# A nanobody against a Clostridiaceae Lamin Tail Domain

The target was a Lamin Tail Domain from Clostridiaceae: METATSNTGIVISDIDKVGEIVTIKNTSGVDVNLEGWTLVSVTGDQRYTFGDFVIKAGASITIASGKSEGDIKWCAANIWNNSGDDFGVLMDDKGSVFSSFED

The starting nanobody, numbered sequentially along its chain, was: QVQLQESGGGLVQAGGSLRLSCTASGRTFSIRAMGWFRQAPGKEREFVATVFLRSGFTDYADSVKGRFTISRDNAKNTVYLQMNSLKPEDTAVYYCAAKTAKRQTGRNDMDYWGQGTQVTVSS

The predicted pose of the binder on its target:
């Protein structure tokens, strides 16, 4: 299953603020292990650090918070559904920004 | 729709400092992030730094962390790059860039580019 690791082409394709779902897509053409990568909700400085999780080439995965369910559950608290603007950042394991999504 | 004007380039000795400025005009209300890239002769253009204008969130290339600081003045539609402890390897044309689209797919995904300003660091 896991055959290669690449740090390119992983992007935040959507943030559903009301539904508390972030969608991440692997556009790189190779499977990527996200261990150590971080999804950040900048407004509240709330961070999710991925464990050993492979996103397959071409796949999209969902990260859920609040009452939502997805491929990965972040937490039971709302992260995105608030009155302020939200800004999502996906960082690799070295803290470099690989993608951002700003409402 | 957006125009970017760099200034502040020049010749500086190694170890010295220089401050670049970039002012945006046109539809500036649509700009979400501004940043700096550089291109040395015979090399690909490379990312230097970005600041996201609403949040202040910053991103730096590893090669400049601790030496360069990006900052913003939203009232003037201007970003600055303070470059300290300059090295000959920092010699390049420095380009300002701006992002207007909601999604950024990587550090290099910018929508508007300036004309560039030369920075030369002598030994």
């Amino acid at each position: 299953m896991e055959t290669a690791t690449s740090n390119t082409g992983i992007v935040i394709s959507d943030i559903d603020k009301v539904g508390e779902i972030v969608t991440i897509k692997n556009t790189s053409g190779v499977d990527v292990n996200l261990e150590g990568w971080t999804l950040v909700s900048v407004t509240g400085d709330q961070r999710y650090t991925f464990g050993d999780f492979v996103i397959k080439a071409g796949a999209s995965i969902t990260i859920a918070s609040g009452k939502s369910e997805g491929d990965i559950k972040w937490c039971a608290a709302n992260i995105w559904n608030n009155s302020g603007d939200d800004f999502g950042v996906l960082m690799d394991d070295k803290g470099s920004v690989f993608s951002s999504f700003e409402d | 729709q957006v125009q970017l004007q760099e200034s502040g380039g020049g010749l500086v000795q190694a170890g010295g400092s220089l401050r670049l400025s970039c002012t945006a005009s046109g539809r500036t209300f649509s700009i979400r992030a501004m940043g700096w890239f550089r291109q040395a002769p015979g090399k690909e253009r490379e990312f230097v730094a970005t600041v996201f204008l609403r949040s202040g969130f910053t991103d730096y290339a590893d090669s400049v962390k601790g030496r360069f600081t990006i900052s913003r003045d939203n009232a003037k539609n201007t970003v600055y790059l303070q470059m300290n402890s300059l090295k000959p390897e920092d010699t390049a044309v420095y380009y300002c860039a701006a992002k207007t689209a909601k999604r950024q797919t990587g550090r290099n995904d910018m929508d508007y580019w300036g004309q560039g300003t030369q920075v030369t660091v002598s030994s």

No experiment stood behind the structures or binding outcomes described here; all were computed predictions.

1. Following the swaps of Phe57 to Tyr in CDR2 and Gln104 to Asn in CDR3, the binder was predicted to hold the target less tightly. Neither this variant nor the starting design could be placed reliably on the target, so no contacts explained the difference. The starting design remained the running best.

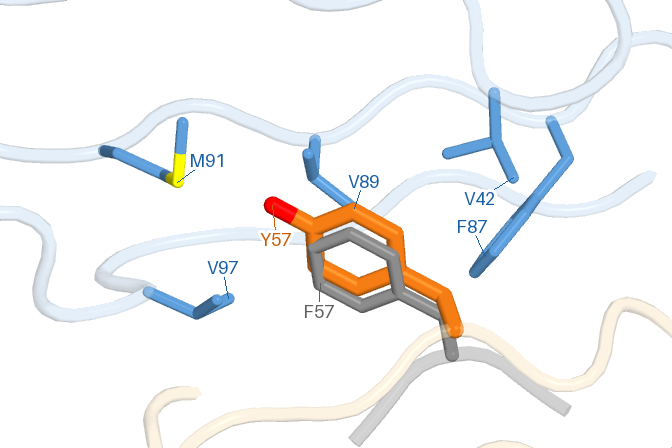
Binder Phe57 to Tyr, with the old side chain gray, the new one orange, and target residues including Val42, Phe87 and Val89 blue. In every panel, a dashed line is a polar contact in that particular model; the text counts only contacts that most of the models share.

2. With Asn108 to Tyr in CDR3, the binder's computed affinity came out ahead. The nanobody now took up a credible position, although the tyrosine only grazed Thr5 near the target's N terminus. So light a touch hardly explained the gain. Tyr108 was carried forward.

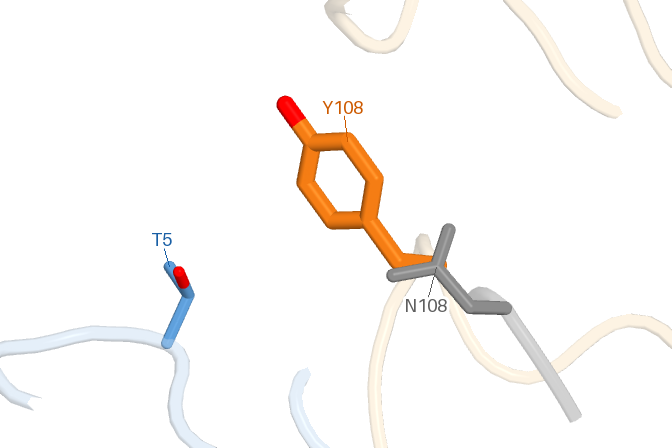
Binder Asn108 to Tyr, beside target Thr5.

3. The Arg103 to Ile swap in CDR3 seemed to help predicted binding. Arginine had rested against target Ser13 and Phe101 and hydrogen-bonded to the Ser13 backbone. Isoleucine gave up that bond but kept the packing, suggesting that a compact hydrophobic side chain suited this patch of the target's strands. Binder Arg32 also gained contact with target Glu102, and binder Lys102 with target Glu102 and Asp103. Ile103 joined the running best.

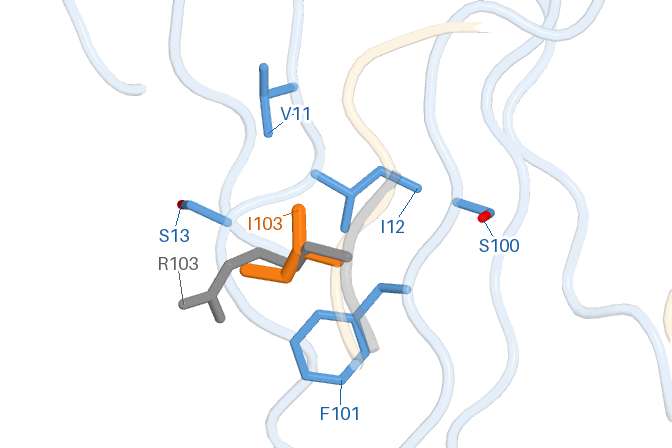
Binder Arg103 to Ile, with target residues including Ser13 and Phe101.

4. Given Lys99 to Arg, Gln104 to Arg and Thr105 to Ser, all in CDR3, modelled binding dropped. Binder position 99 made no lasting contact either way. Arg104 kept the main-chain hydrogen bonds to target Ser99 and Ser100 but lost glutamine's side-chain bond to Ser100. Ser105, lacking threonine's methyl group, traded packing against target Val11 for glancing contacts. No single swap could be blamed, and none was kept.

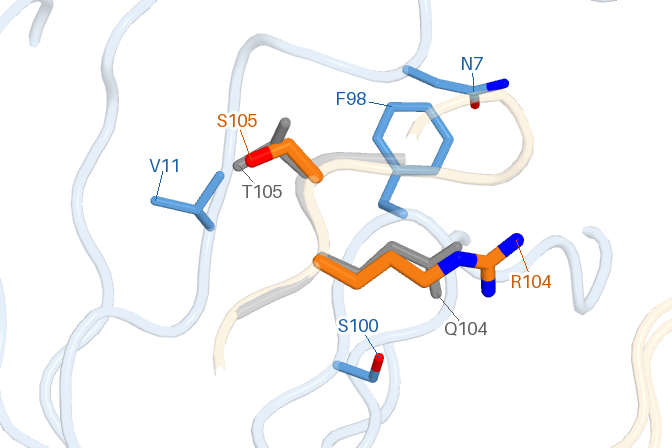
Binder Gln104 to Arg and Thr105 to Ser, with target Asn7, Val11, Phe98 and Ser100.

5. The variant with Lys102 to Gly and Gln104 to Arg seemed, in the prediction, to bind far less strongly than the running best. It had no dependable placement and was set aside. Binder Lys102 had lain against target Phe101, paired backbones with Glu102 and formed a salt bridge with Asp103. Losing its charge and loosening CDR3 plausibly mattered, though the accompanying swap may have contributed.

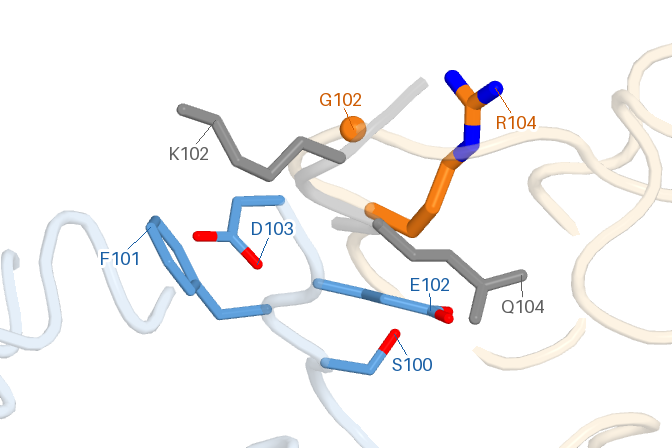
Binder Lys102 to Gly and Gln104 to Arg, with target Ser100 through Asp103.

6. Following Phe52 to Leu in CDR2, the binder's expected affinity decreased sharply. The phenylalanine had nestled against target Phe87 and Ser100, and with leucine no convincing complex emerged. Hydrophobicity alone was apparently insufficient; the breadth of an aromatic ring probably mattered beside the target's own ring. Phe52 stayed.

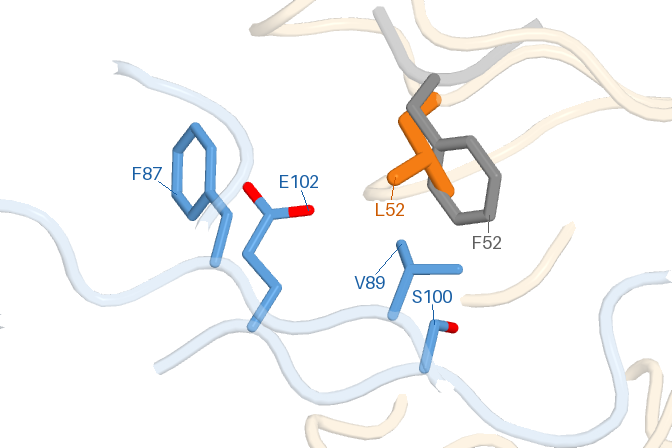
Binder Phe52 to Leu, with target Phe87, Val89, Ser100 and Glu102.

7. Following Gln104 to Tyr, the binder was predicted to attach less tightly. Tyrosine preserved the main-chain bonds and added packing against target Val97, Ser99 and Ser100. However, the side-chain bond to Ser100 disappeared, as did the salt bridge from binder Lys102 to target Asp103. The bulky ring may have shifted the loop, and it was not kept.

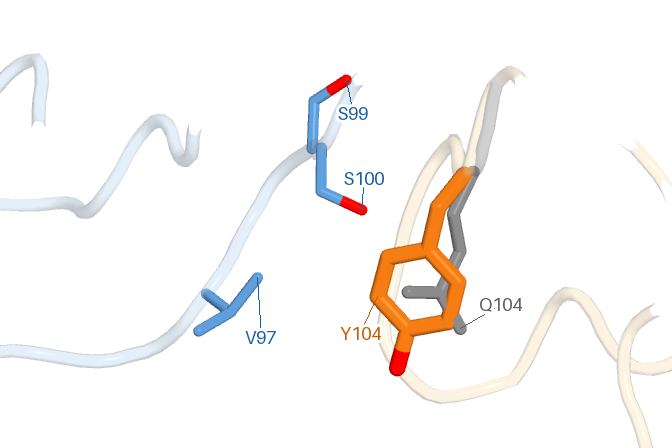
Binder Gln104 to Tyr, with target Val97, Ser99 and Ser100.

8. The computed affinity of the Gln104 to His variant, set against the running best, came out behind. Histidine retained the main-chain bonds, but its side chain leaned on target Ser100 where glutamine's had hydrogen-bonded. As with tyrosine, a rigid ring seemed a poor match for this stretch of strand. The running best was unchanged.

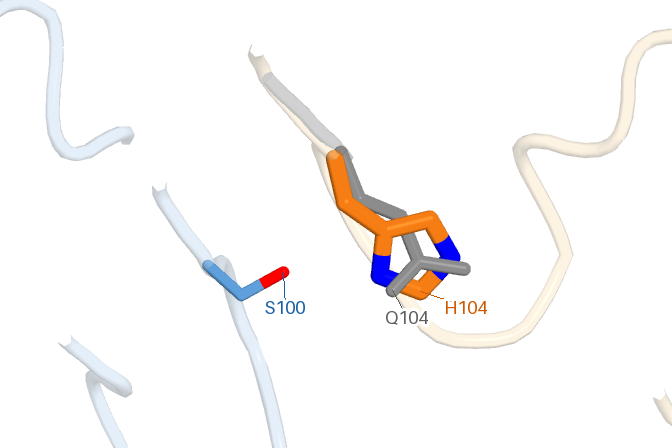
Binder Gln104 to His, beside target Ser100.

9. Together, Gln104 to Met and Thr105 to Ser seemed to help modelled binding. Methionine kept the main-chain bonds and lay against target Ser100, so glutamine's side-chain bond appeared dispensable. Serine gave up threonine's packing and only brushed target Asn7, Thr8, Val11 and Phe98. A flexible, uncharged chain at binder position 104 may have fitted better than a ring, but this round did not separate the swaps. Both were carried forward.

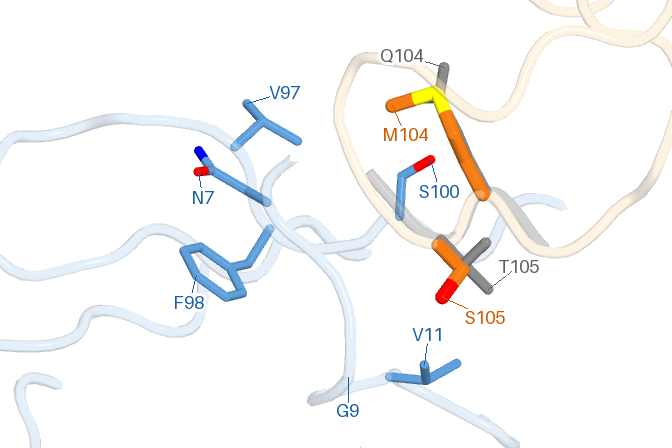
Binder Gln104 to Met and Thr105 to Ser, with target residues including Val11, Phe98 and Ser100.

10. Given Asp59 to Tyr in CDR2, predicted binding dropped. Either side chain sat against target Val97. Binder Arg54 gained a salt bridge to target Asp85, and binder Phe57 reached target Phe87, but binder Lys102 and Arg107 lost packing against target Glu102 and Ser96, respectively. Gains in CDR2 perhaps came at the expense of CDR3. Asp59 was retained.

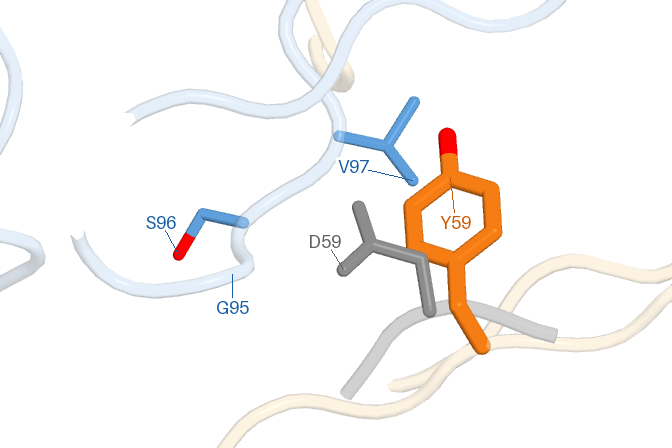
Binder Asp59 to Tyr, with target Gly95, Ser96 and Val97.

11. The Phe57 to Ala variant seemed, as modelled, to bind far less strongly than the running best. This CDR2 ring had covered target Val42 and Val89, a hydrophobic patch that alanine's methyl group was presumably too small to bury. The binder's position became uncertain, and Phe57 stayed.

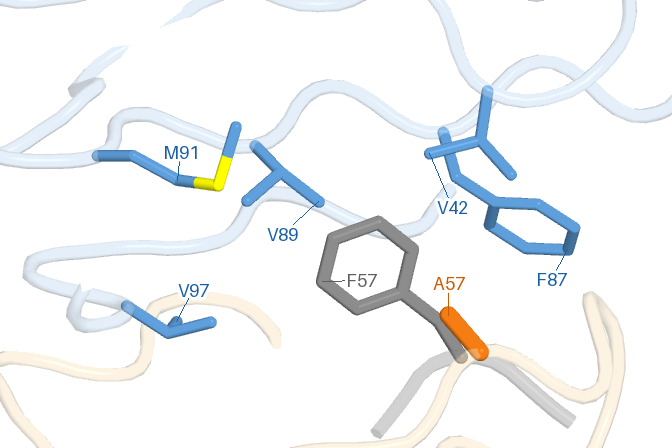
Binder Phe57 to Ala, with target residues including Val42 and Val89.

12. Following Asp59 to Tyr in CDR2, with Lys99 to Arg and Ala101 to Arg in CDR3, expected affinity decreased greatly. Tyrosine kept the contact with target Val97 and added hydrogen bonds to its backbone and to Ser96. Binder Arg99 skimmed target Ser100, while binder Arg101, like the alanine, found no stable partner. Elsewhere, binder Arg54 bonded to the backbone of target Asp103, and binder Arg107 lost packing against target Ser96. These contacts did not explain so large a fall. All three swaps were discarded.

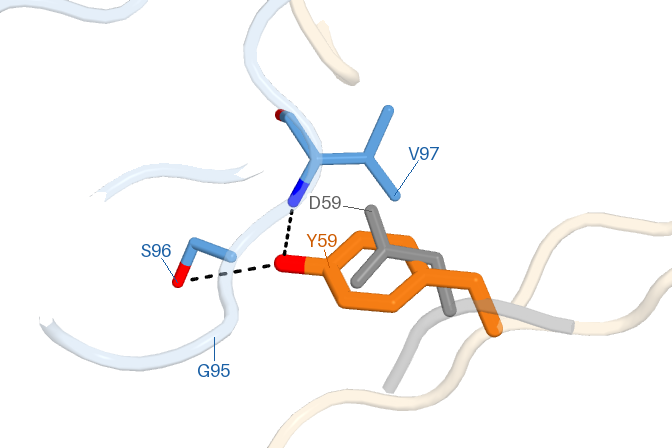
Binder Asp59 to Tyr, beside target Gly95 through Val97.

13. Following Asp59 to Asn, Lys102 to Glu and Arg107 to Lys, the binder was predicted to hold on far less tightly. It could no longer be placed with confidence. Glutamate put a negative charge where lysine had met target Glu102 and Asp103, making repulsion a reasonable suspect. Yet binder Asp59 had touched target Val97, and binder Arg107 had hydrogen-bonded to target Ser96, so the blame could have been shared. The running best stood.

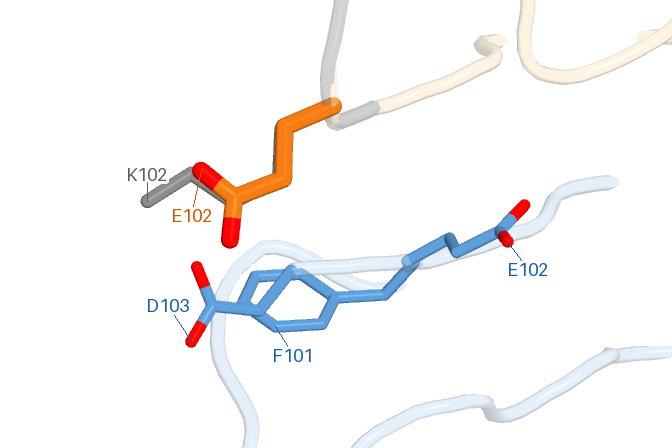
Binder Lys102 to Glu, with target Phe101, Glu102 and Asp103.

14. The Thr100 to Asp swap in CDR3 seemed to hurt computed binding badly. Neither residue made sustained contact with the target, but binder Arg32 lost packing against target Glu102, and binder Lys102 against target Asp103. The effect was presumably indirect, with the new charge perhaps reshaping the loop or disfavoring the target's acidic end. Thr100 was retained.

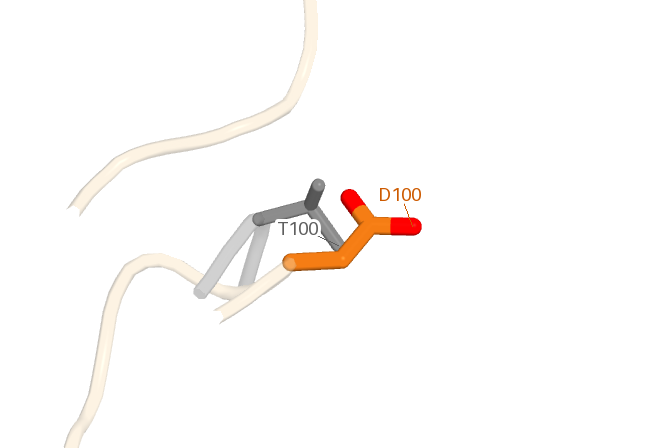
Binder Thr100 to Asp, with no target residue near enough to be drawn.

15. Given Ala33 to Ser in CDR1, with Ser105 to Gly and Tyr108 to Ala in CDR3, predicted binding rose. Binder position 33 had no steady contact before or after. Glycine replaced serine's faint touches with a main-chain hydrogen bond to target Thr8. Tyrosine had by now lain against target Thr5 and bonded to the Ala4 backbone, whereas alanine simply packed against Ala4. Smaller residues may have let the target's N-terminal loop settle closer, though no swap was tested alone. All three were kept.

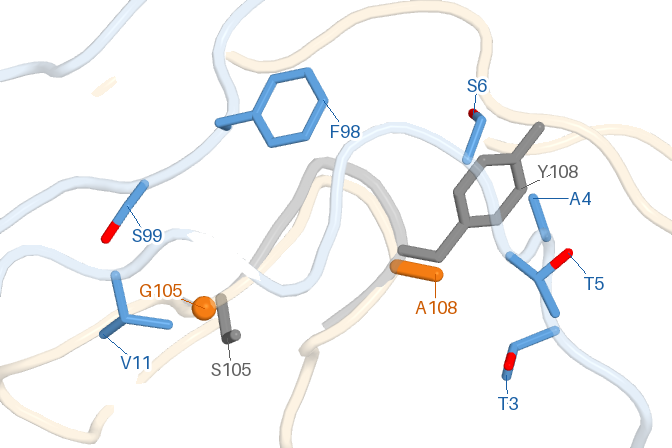
Binder Ser105 to Gly and Tyr108 to Ala, with target residues including Ala4, Thr5, Val11 and Phe98.

16. The variant with Met104 to Phe and Gly106 to Thr seemed, in the prediction, to bind far less strongly than the running best. The original CDR3 residues had paired backbones with target Ser100 and Phe98, respectively, and afterwards no reliable arrangement remained. Either a rigid ring or a branched side chain in place of glycine could have disrupted that pairing. Neither swap was kept.

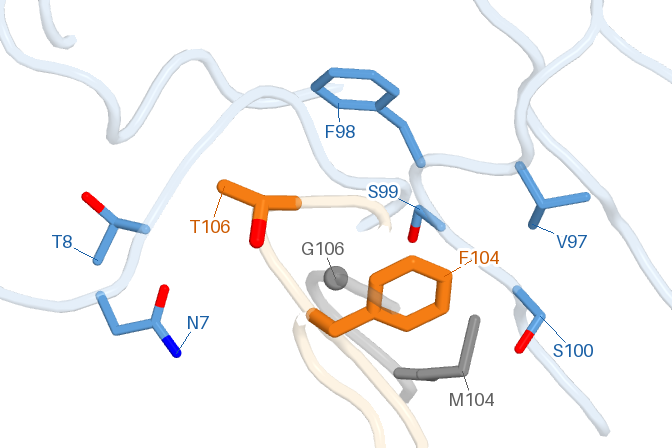
Binder Met104 to Phe and Gly106 to Thr, with target Asn7, Thr8 and Val97 through Ser100.

The overall best came from round 15 and carried Ala33 to Ser, Arg103 to Ile, Gln104 to Met, Thr105 to Gly and Asn108 to Ala. It had a confidently modelled interface and was predicted to bind far better than the start.

Its sequence was: QVQLQESGGGLVQAGGSLRLSCTASGRTFSIRSMGWFRQAPGKEREFVATVFLRSGFTDYADSVKGRFTISRDNAKNTVYLQMNSLKPEDTAVYYCAAKTAKIMGGRADMDYWGQGTQVTVSS

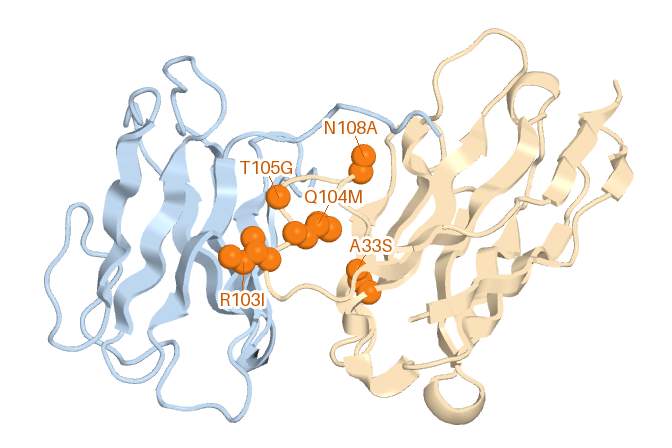
The whole final complex, with the target pale blue, the binder pale orange and the side chains that differ from the start as orange spheres.

The predictions favored a CDR3 running along the target's strand from Phe98 to Glu102, held by the backbones of binder Lys102, Met104 and Gly106. Along that loop they favored a positive charge at 102 facing target Asp103 and a compact hydrophobic residue at 103 against target Phe101. Combined swaps also pointed to flexible methionine at binder position 104, glycines at 105 and 106, and a small residue at 108, with Arg107 reaching target Asn7 and Ser96.

In CDR2, they favored aromatic rings at 52 and 57 over target Phe87, Val89 and Val42. Binder Arg32 and Arg54 added contacts with the target's acidic Glu102 and Asp85, though neither was varied. The predictions argued against shrinking either CDR2 phenylalanine, placing a ring at binder position 104 or tyrosine at 59, and introducing negative charge at 100 or, less certainly, 102.